Student: The target is Microtubule-associated proteins 1A/1B light chain 3C-like, from Pyroglyphidae.

Target sequence: MPFNITFLRKNRQENEKTFKQRKSFAMRREEVLGIRAKFPNKIPIIVERSTKERYLPRLDKTKFLVPQELTMGRFMTVIRNRMNLNGRQSLHFMINNQTIVVEMSRTMNEIYKEHKDKDGFLYITYSSQENFG

Starting nanobody: QVQLVESGGGSVQAGGSLRLSCAASGYTSSISLMAWFRQAPGKGDERVAVIDTSSGSTNYADSVKGRFTISQDNAKNTVYLQMNSLKPEDTALYYCASLSRLGYEPDELNWGQGTQVTVSS

The predicted pose of the binder on its target:
Amino acid sequence: MPFNITFLRKNRQENEKTFKQRKSFAMRREEVLGIRAKFPNKIPIIVERSTKERYLPRLDKTKFLVPQELTMGRFMTVIRNRMNLNGRQSLHFMINNQTIVVEMSRTMNEIYKEHKDKDGFLYITYSSQENFG
Amino acid sequence: QVQLVESGGGSVQAGGSLRLSCAASGYTSSISLMAWFRQAPGKGDERVAVIDTSSGSTNYADSVKGRFTISQDNAKNTVYLQMNSLKPEDTALYYCASLSRLGYEPDELNWGQGTQVTVSS
Repeated sequence: MPFNITFLRKNRQENEKTFKQRKSFAMRREEVLGIRAKFPNKIPIIVERSTKERYLPRLDKTKFLVPQELTMGRFMTVIRNRMNLNGRQSLHFMINNQTIVVEMSRTMNEIYKEHKDKDGFLYITYSSQENFG
Repeated sequence: QVQLVESGGGSVQAGGSLRLSCAASGYTSSISLMAWFRQAPGKGDERVAVIDTSSGSTNYADSVKGRFTISQDNAKNTVYLQMNSLKPEDTALYYCASLSRLGYEPDELNWGQGTQVTVSS
């Protein structure tokens, strides 16, 4: 089969898609089962930039495994550090692409139990502005 | 799996020095970043210092620049935080964190239990 332009265009579109757009529910579910078997005490998280975000950088990785006891506040600090943000740059998390008020002292395990997706990942979207819909 | 154990905390007078250690064990070859964080009473977590374990590049919070130094001993899988010219405001629980890259798999975050530093005036 000779190389053709259609293959290259398809790959470009896949690189710009969200995790759910790139992978079927069955594939995502299988990934979580594998992760949970190998790392039973870690919380699997997908962290993505809001599609409306224009200022904050895109993370080089979207998948994270975090300790169950890690608080949301500590996780936000880690993500700020990964993006090299100073203390004056705003960072907001949305769970399931919705503005959900979560105390910074809540553990990732508590948040996971309440808000995990049907596929088993916890989805977090970040932005510089509150209330993206 | 990576385990992190902090040590070296304690009580010291203002102007004094302490050296904290964070020993990593387990799958340490995958660690790409090590960092020191602190939580003071009534405050949120603050990243104090970070080191990229491959390049050796470091970064510090403005509140500690010139006073604290993060360093690593890769042969011992250990990072250190040398804390000089300590102030009462440096009183906090200090803990280390690591970020491991697992190839194509998710990045794994690990977090230590912490070591208390108390600076009296």

Tutor: All structures here are computer models, and effects on binding are predicted from them, not measured.

Student: Numbering each chain sequentially, the first trial mutates the binder's leucine 99 to glutamine and aspartate 107 to histidine, both in CDR3. Leu99 grazes target Arg82. Asp107 forms salt bridges with target Lys61 and Arg82, packs against Lys61 and Phe64, and shares backbone hydrogen bonds with Lys63 and Leu65.

Tutor: Predicted binding is weaker. No reliable pose emerges, so the new contacts are unknown. Removing a negative charge beside two positive residues may hurt, but neither mutation is isolated.

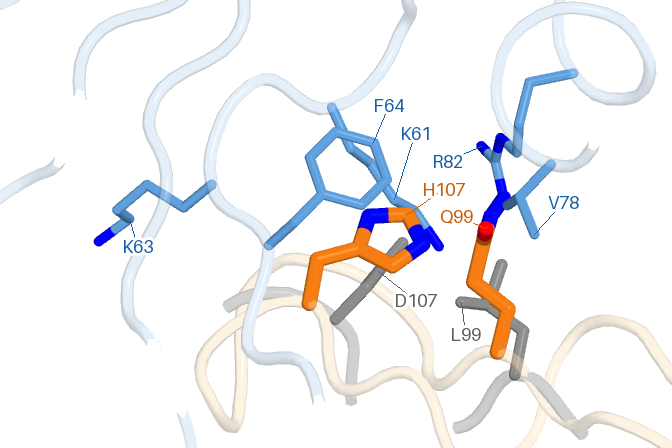
Aspartate 107 to histidine and leucine 99 to glutamine, old side chains gray and new orange, with target Lys61, Phe64 and Arg82 in blue. Here and below, any dashes link polar atoms that lie close in one sampled model; the description keeps to bonds found in a majority of the models.

Student: What about aspartate 107 to glycine with leucine 109 to glutamine? In CDR3, Leu109 rests against target Val66 and Val78, and its backbone hydrogen-bonds to Lys42 and Leu65.

Tutor: The pair comes out behind in the prediction, with its placement uncertain. Glycine may loosen the loop, and polar glutamine probably suits the valines poorly.

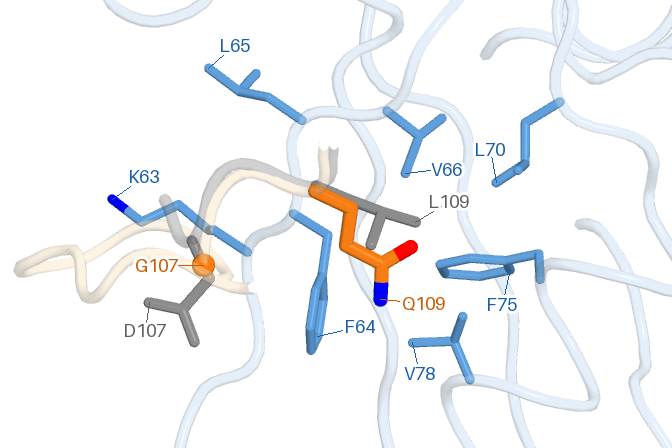
Aspartate 107 to glycine and leucine 109 to glutamine, overlaid on the earlier pose, with target Phe64, Val66 and Val78.

Student: And arginine 101 to isoleucine? This CDR3 arginine only brushes target Lys61.

Tutor: Predicted affinity decreases. There is no trustworthy pose, and that faint contact doesn't explain the loss.

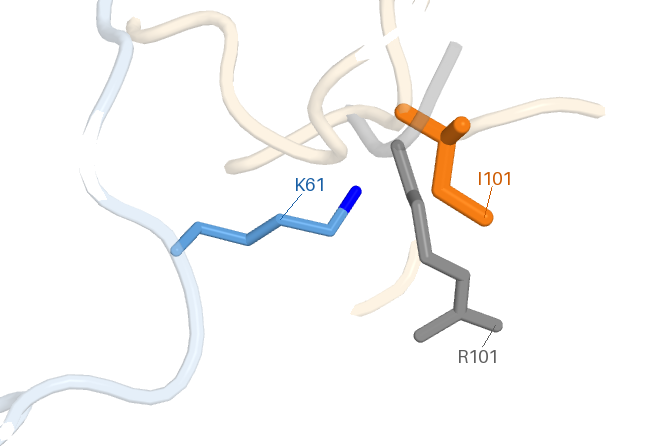
Arginine 101 to isoleucine, overlaid on the earlier pose, with target Lys61.

Student: Suppose the only mutation is aspartate 107 to phenylalanine, replacing the partner of target Lys61 and Arg82?

Tutor: That is predicted to be damaging. The geometry is unresolved, but the starting loop may rely on those salt bridges.

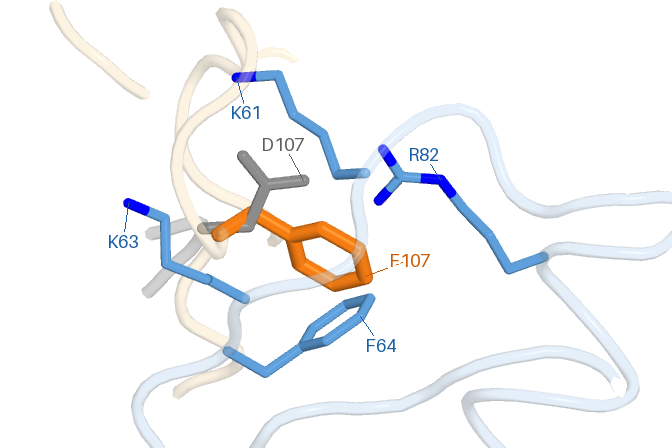
Aspartate 107 to phenylalanine, overlaid on the earlier pose, with target Lys61, Phe64 and Arg82.

Student: Next is glutamate 108 to aspartate, in CDR3. Glu108 lies against target Phe39 and Lys42, forming a salt bridge with the lysine.

Tutor: Predicted binding is weaker, and the new contacts are unclear. Since the charge is kept, the shorter reach may be responsible.

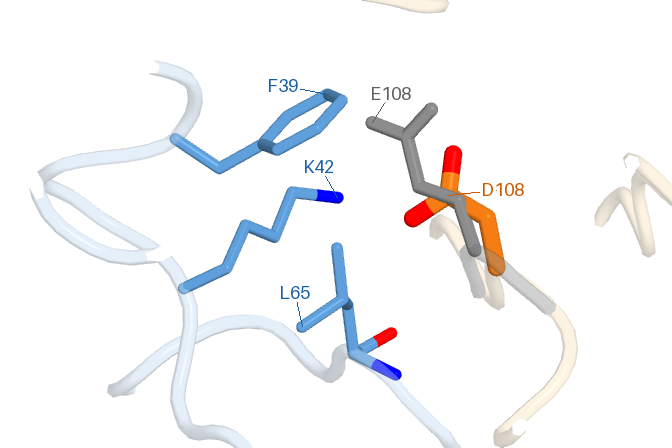
Glutamate 108 to aspartate, overlaid on the earlier pose, with target Phe39 and Lys42.

Student: How do proline 106 to isoleucine and leucine 109 to threonine fare? In CDR3, Pro106 touches target Ile35, Lys63, Phe64 and Leu65, while Leu109 meets the valines.

Tutor: They come out behind in the prediction, without a dependable pose. Threonine may cover the valines less well, though isoleucine could also contribute.

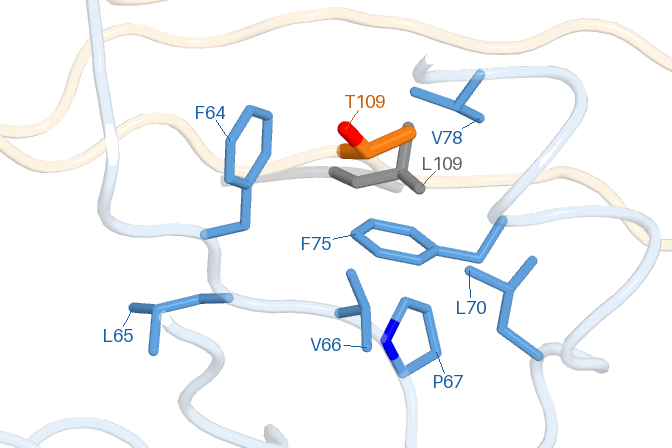
Leucine 109 to threonine, with target Val66, Leu70 and Val78.

Student: Then leucine 99 to phenylalanine, beside target Arg82, with leucine 109 to phenylalanine, at target Val66 and Val78?

Tutor: Predicted affinity decreases, and the binder can't be placed reliably. Both positions stay hydrophobic, so size or shape at either may be the problem.

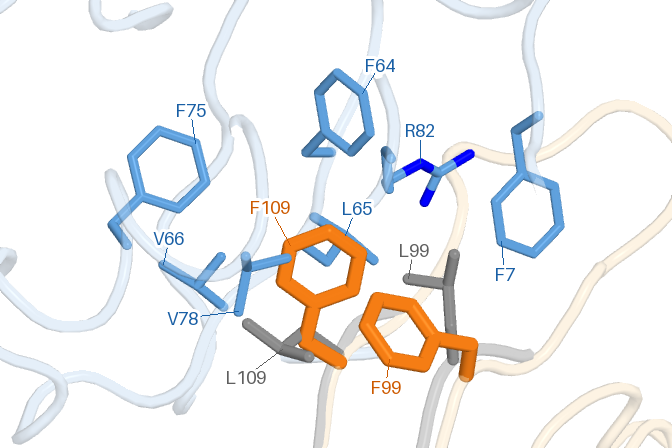
Leucines 99 and 109 to phenylalanine, with target Val66, Val78 and Arg82.

Student: What of glutamate 108 to arginine with leucine 109 to threonine? The old side chains meet target Lys42 and the valines, respectively.

Tutor: The combination is predicted to be damaging. No clear pose results, but arginine plausibly turns attraction to Lys42 into repulsion, on top of any cost from threonine.

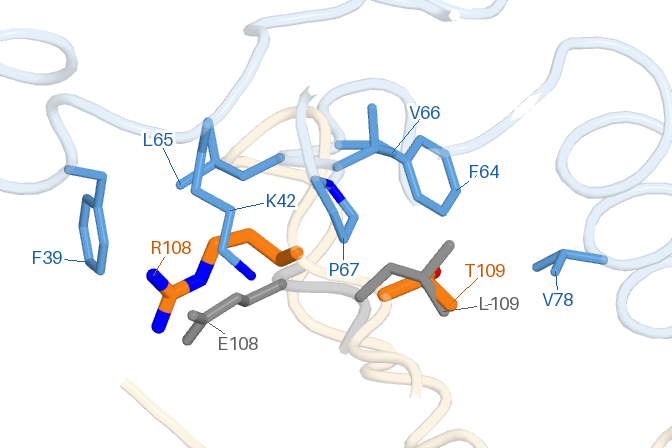
Glutamate 108 to arginine and leucine 109 to threonine, overlaid on the earlier pose, with target Lys42, Val66 and Val78.

Student: Now glycine 103 to arginine and asparagine 110 to glutamine, both in CDR3. The Gly103 backbone hydrogen-bonds to target Lys61, and Asn110 to target Lys42.

Tutor: Predicted binding is weaker, with the contacts undetermined. Added positive charge near lysines, or an overlong amide, could account for it.

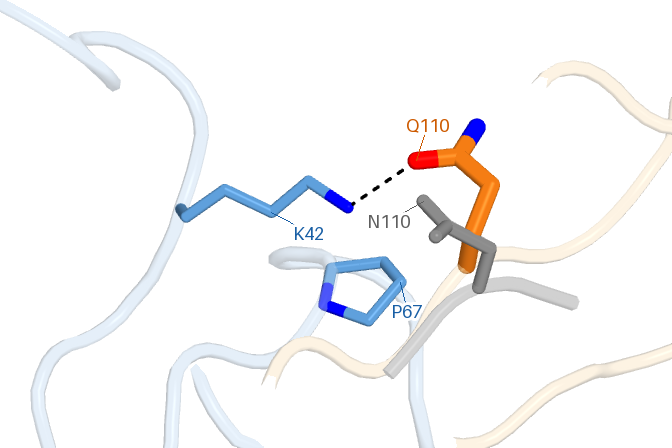
Asparagine 110 to glutamine, with target Lys42 and Pro67.

Student: What does leucine 109 to threonine do alone, where leucine covers target Val66 and Val78?

Tutor: Predicted affinity decreases. Although the pose is uncertain, this isolates the mutation and suggests that a small, polar side chain fills this hydrophobic site poorly.

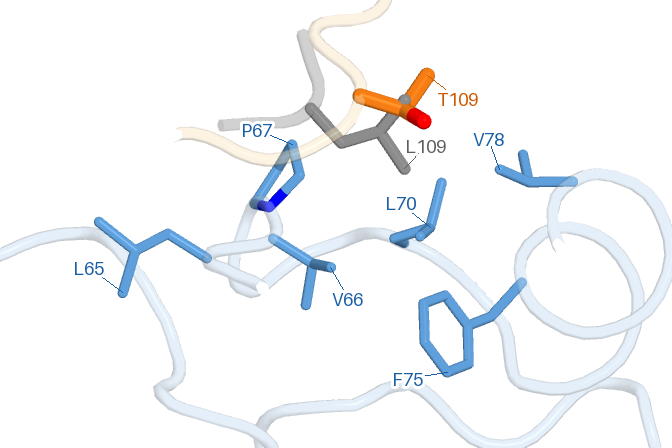
Leucine 109 to threonine, overlaid on the earlier pose, with target Val66, Leu70 and Val78.

Student: And aspartate 107 to alanine, where the acid pairs with target Lys61 and Arg82?

Tutor: It comes out behind in the prediction, again lacking a settled pose. Small and large replacements both lose in this loop, which points to charge more than size.

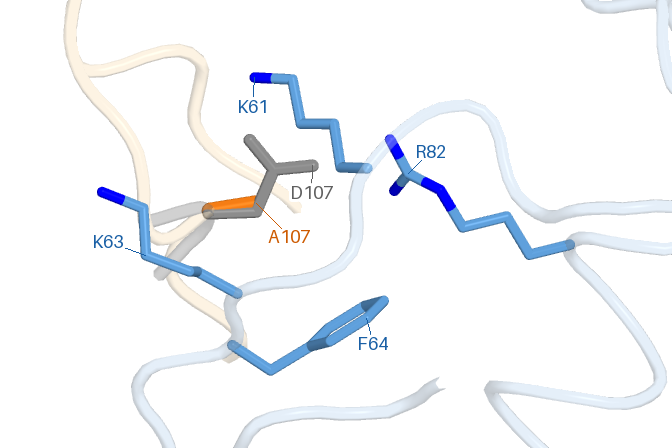
Aspartate 107 to alanine, with target Lys61, Phe64 and Arg82.

Student: How about asparagine 59 to glutamate with glutamate 105 to aspartate? Asn59, in CDR2, has no lasting target contact. Glu105, in CDR3, forms a salt bridge with target Lys38.

Tutor: Predicted binding is weaker, so the starting nanobody remains the running best. Without a reliable pose, either the shortened acid or the added charge could be responsible.

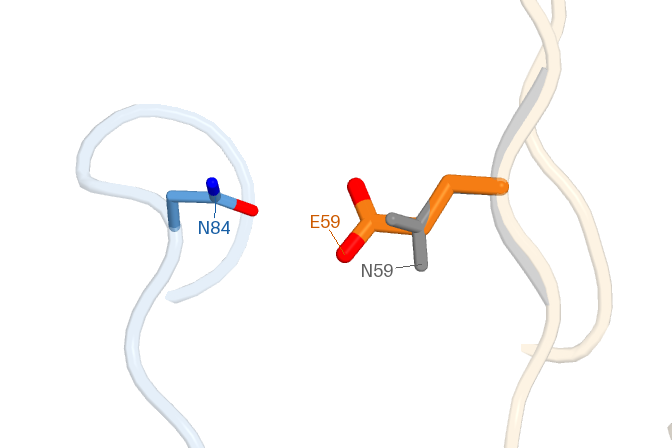
Asparagine 59 to glutamate, overlaid on the earlier pose, with target Asn84.

Student: What about proline 106 to phenylalanine? The proline sits against target Ile35, Lys63, Phe64 and Leu65.

Tutor: Predicted binding is far stronger, and this becomes the running best. Phe106 keeps those contacts except Leu65 and reaches target Pro44 and Phe121, so the ring probably fills a hydrophobic pocket more completely. The binder's Tyr104 gains a backbone hydrogen bond to target Lys63, while Gly103 loses its bond to Lys61 and Glu105 its salt bridge to Lys38.

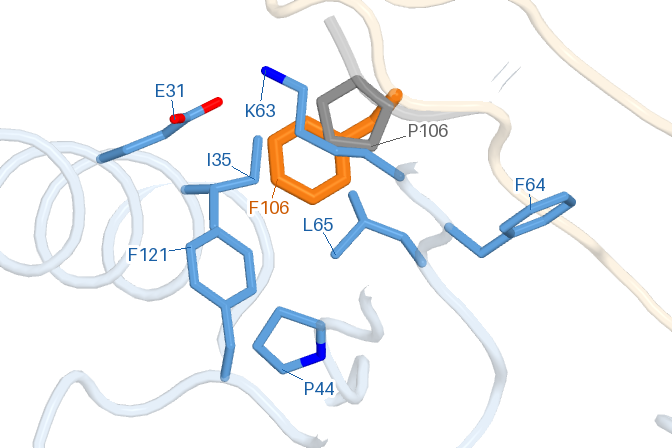
Proline 106 to phenylalanine, with target Ile35, Pro44 and Phe121.

Student: On that design come glycine 103 to glutamine and aspartate 107 to leucine. Gly103 now has no persistent contact. Asp107 retains its packing, its backbone bonds and the salt bridge to target Arg82.

Tutor: Predicted affinity increases, and both mutations join the running best. Leu107 gives up the salt bridge but keeps the backbone bonds and the packing against target Lys61 and Phe64. Gln103 skims target Gly34, Ile35 and Lys38. The binder's Tyr104 gains contact with target Gly34, and its Tyr95 loses a hydrogen bond to target Arg74. Perhaps hydrophobic packing suffices at 107 once Phe106 anchors the loop, but neither mutation can take sole credit.

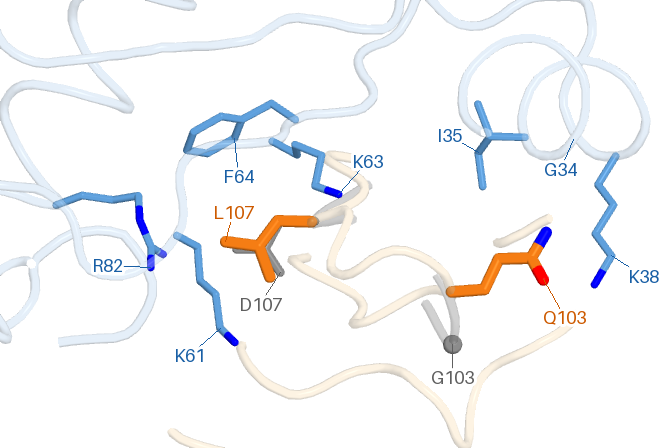
Glycine 103 to glutamine and aspartate 107 to leucine, with target Lys38, Lys61, Phe64 and Arg82.

Student: And isoleucine 31 to methionine, in CDR1, with arginine 101 to isoleucine? Neither old residue touches the target consistently in the running best.

Tutor: The pair is predicted to be advantageous and is kept. Met31 makes no stable contact, while Ile101 packs against target Lys61. Gln103 gains a hydrogen bond to target Lys38, and Phe106 touches target Leu65. The binder's Leu102 and Glu108 lose packing against target Ile35 and Leu65, respectively. Isoleucine may suit the lysine's hydrocarbon stem, but it lost in the starting design, so the altered loop or Met31 presumably matters.

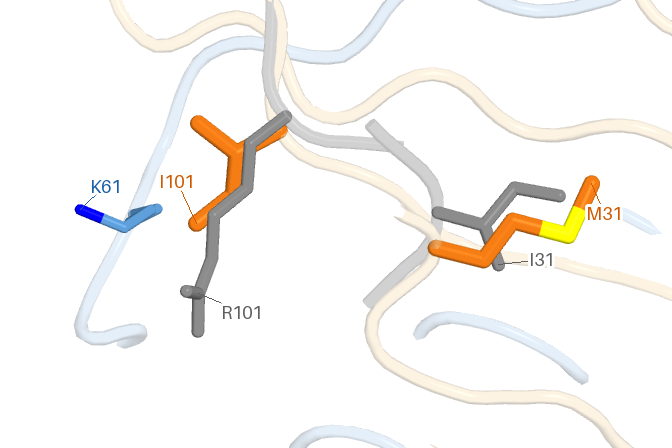
Arginine 101 to isoleucine and isoleucine 31 to methionine, with target Lys61.

Student: Which design is best overall?

Tutor: The one carrying Met31, Ile101, Gln103, Phe106 and Leu107. Its predicted binding is far stronger than the starting nanobody's, and its interface is modelled with confidence.

Its sequence: QVQLVESGGGSVQAGGSLRLSCAASGYTSSMSLMAWFRQAPGKGDERVAVIDTSSGSTNYADSVKGRFTISQDNAKNTVYLQMNSLKPEDTALYYCASLSILQYEFLELNWGQGTQVTVSS

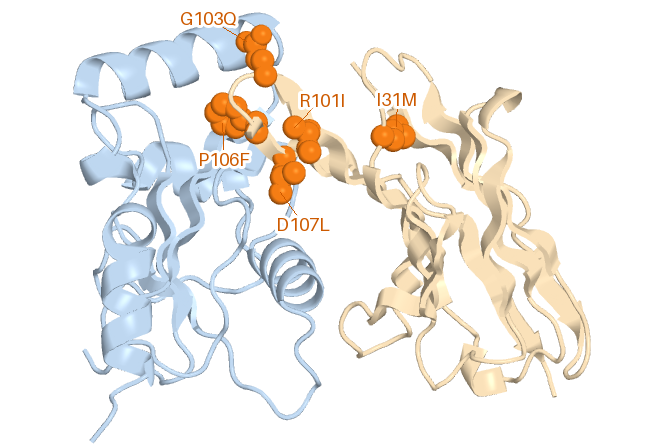
The whole final complex, target pale blue and binder pale orange, with mutated side chains as orange spheres.

Student: What does this target want from a binder?

Tutor: The predictions favor a CDR3 whose backbone pairs with target Lys63 and Leu65 and carries two hydrophobic anchors: phenylalanine at 106, reaching target Pro44 and Phe121, and leucine at 109, against Val66 and Val78. They favor keeping Glu108 and Asn110 as partners for target Lys42. Framework contacts around target Arg74, including those of binder Asp45 and Trp111, persist, though no trial varies them.

Other preferences may depend on context. The starting loop prefers aspartate at 107, whereas Leu107 with Gln103, and then Ile101 with Met31, come out ahead with Phe106 present. The predictions argue against shortening Glu108 or putting threonine at 109. Less certainly, because they come in pairs, they also disfavor glutamine or phenylalanine at 109, and arginine at 103 or 108, near the target's lysines.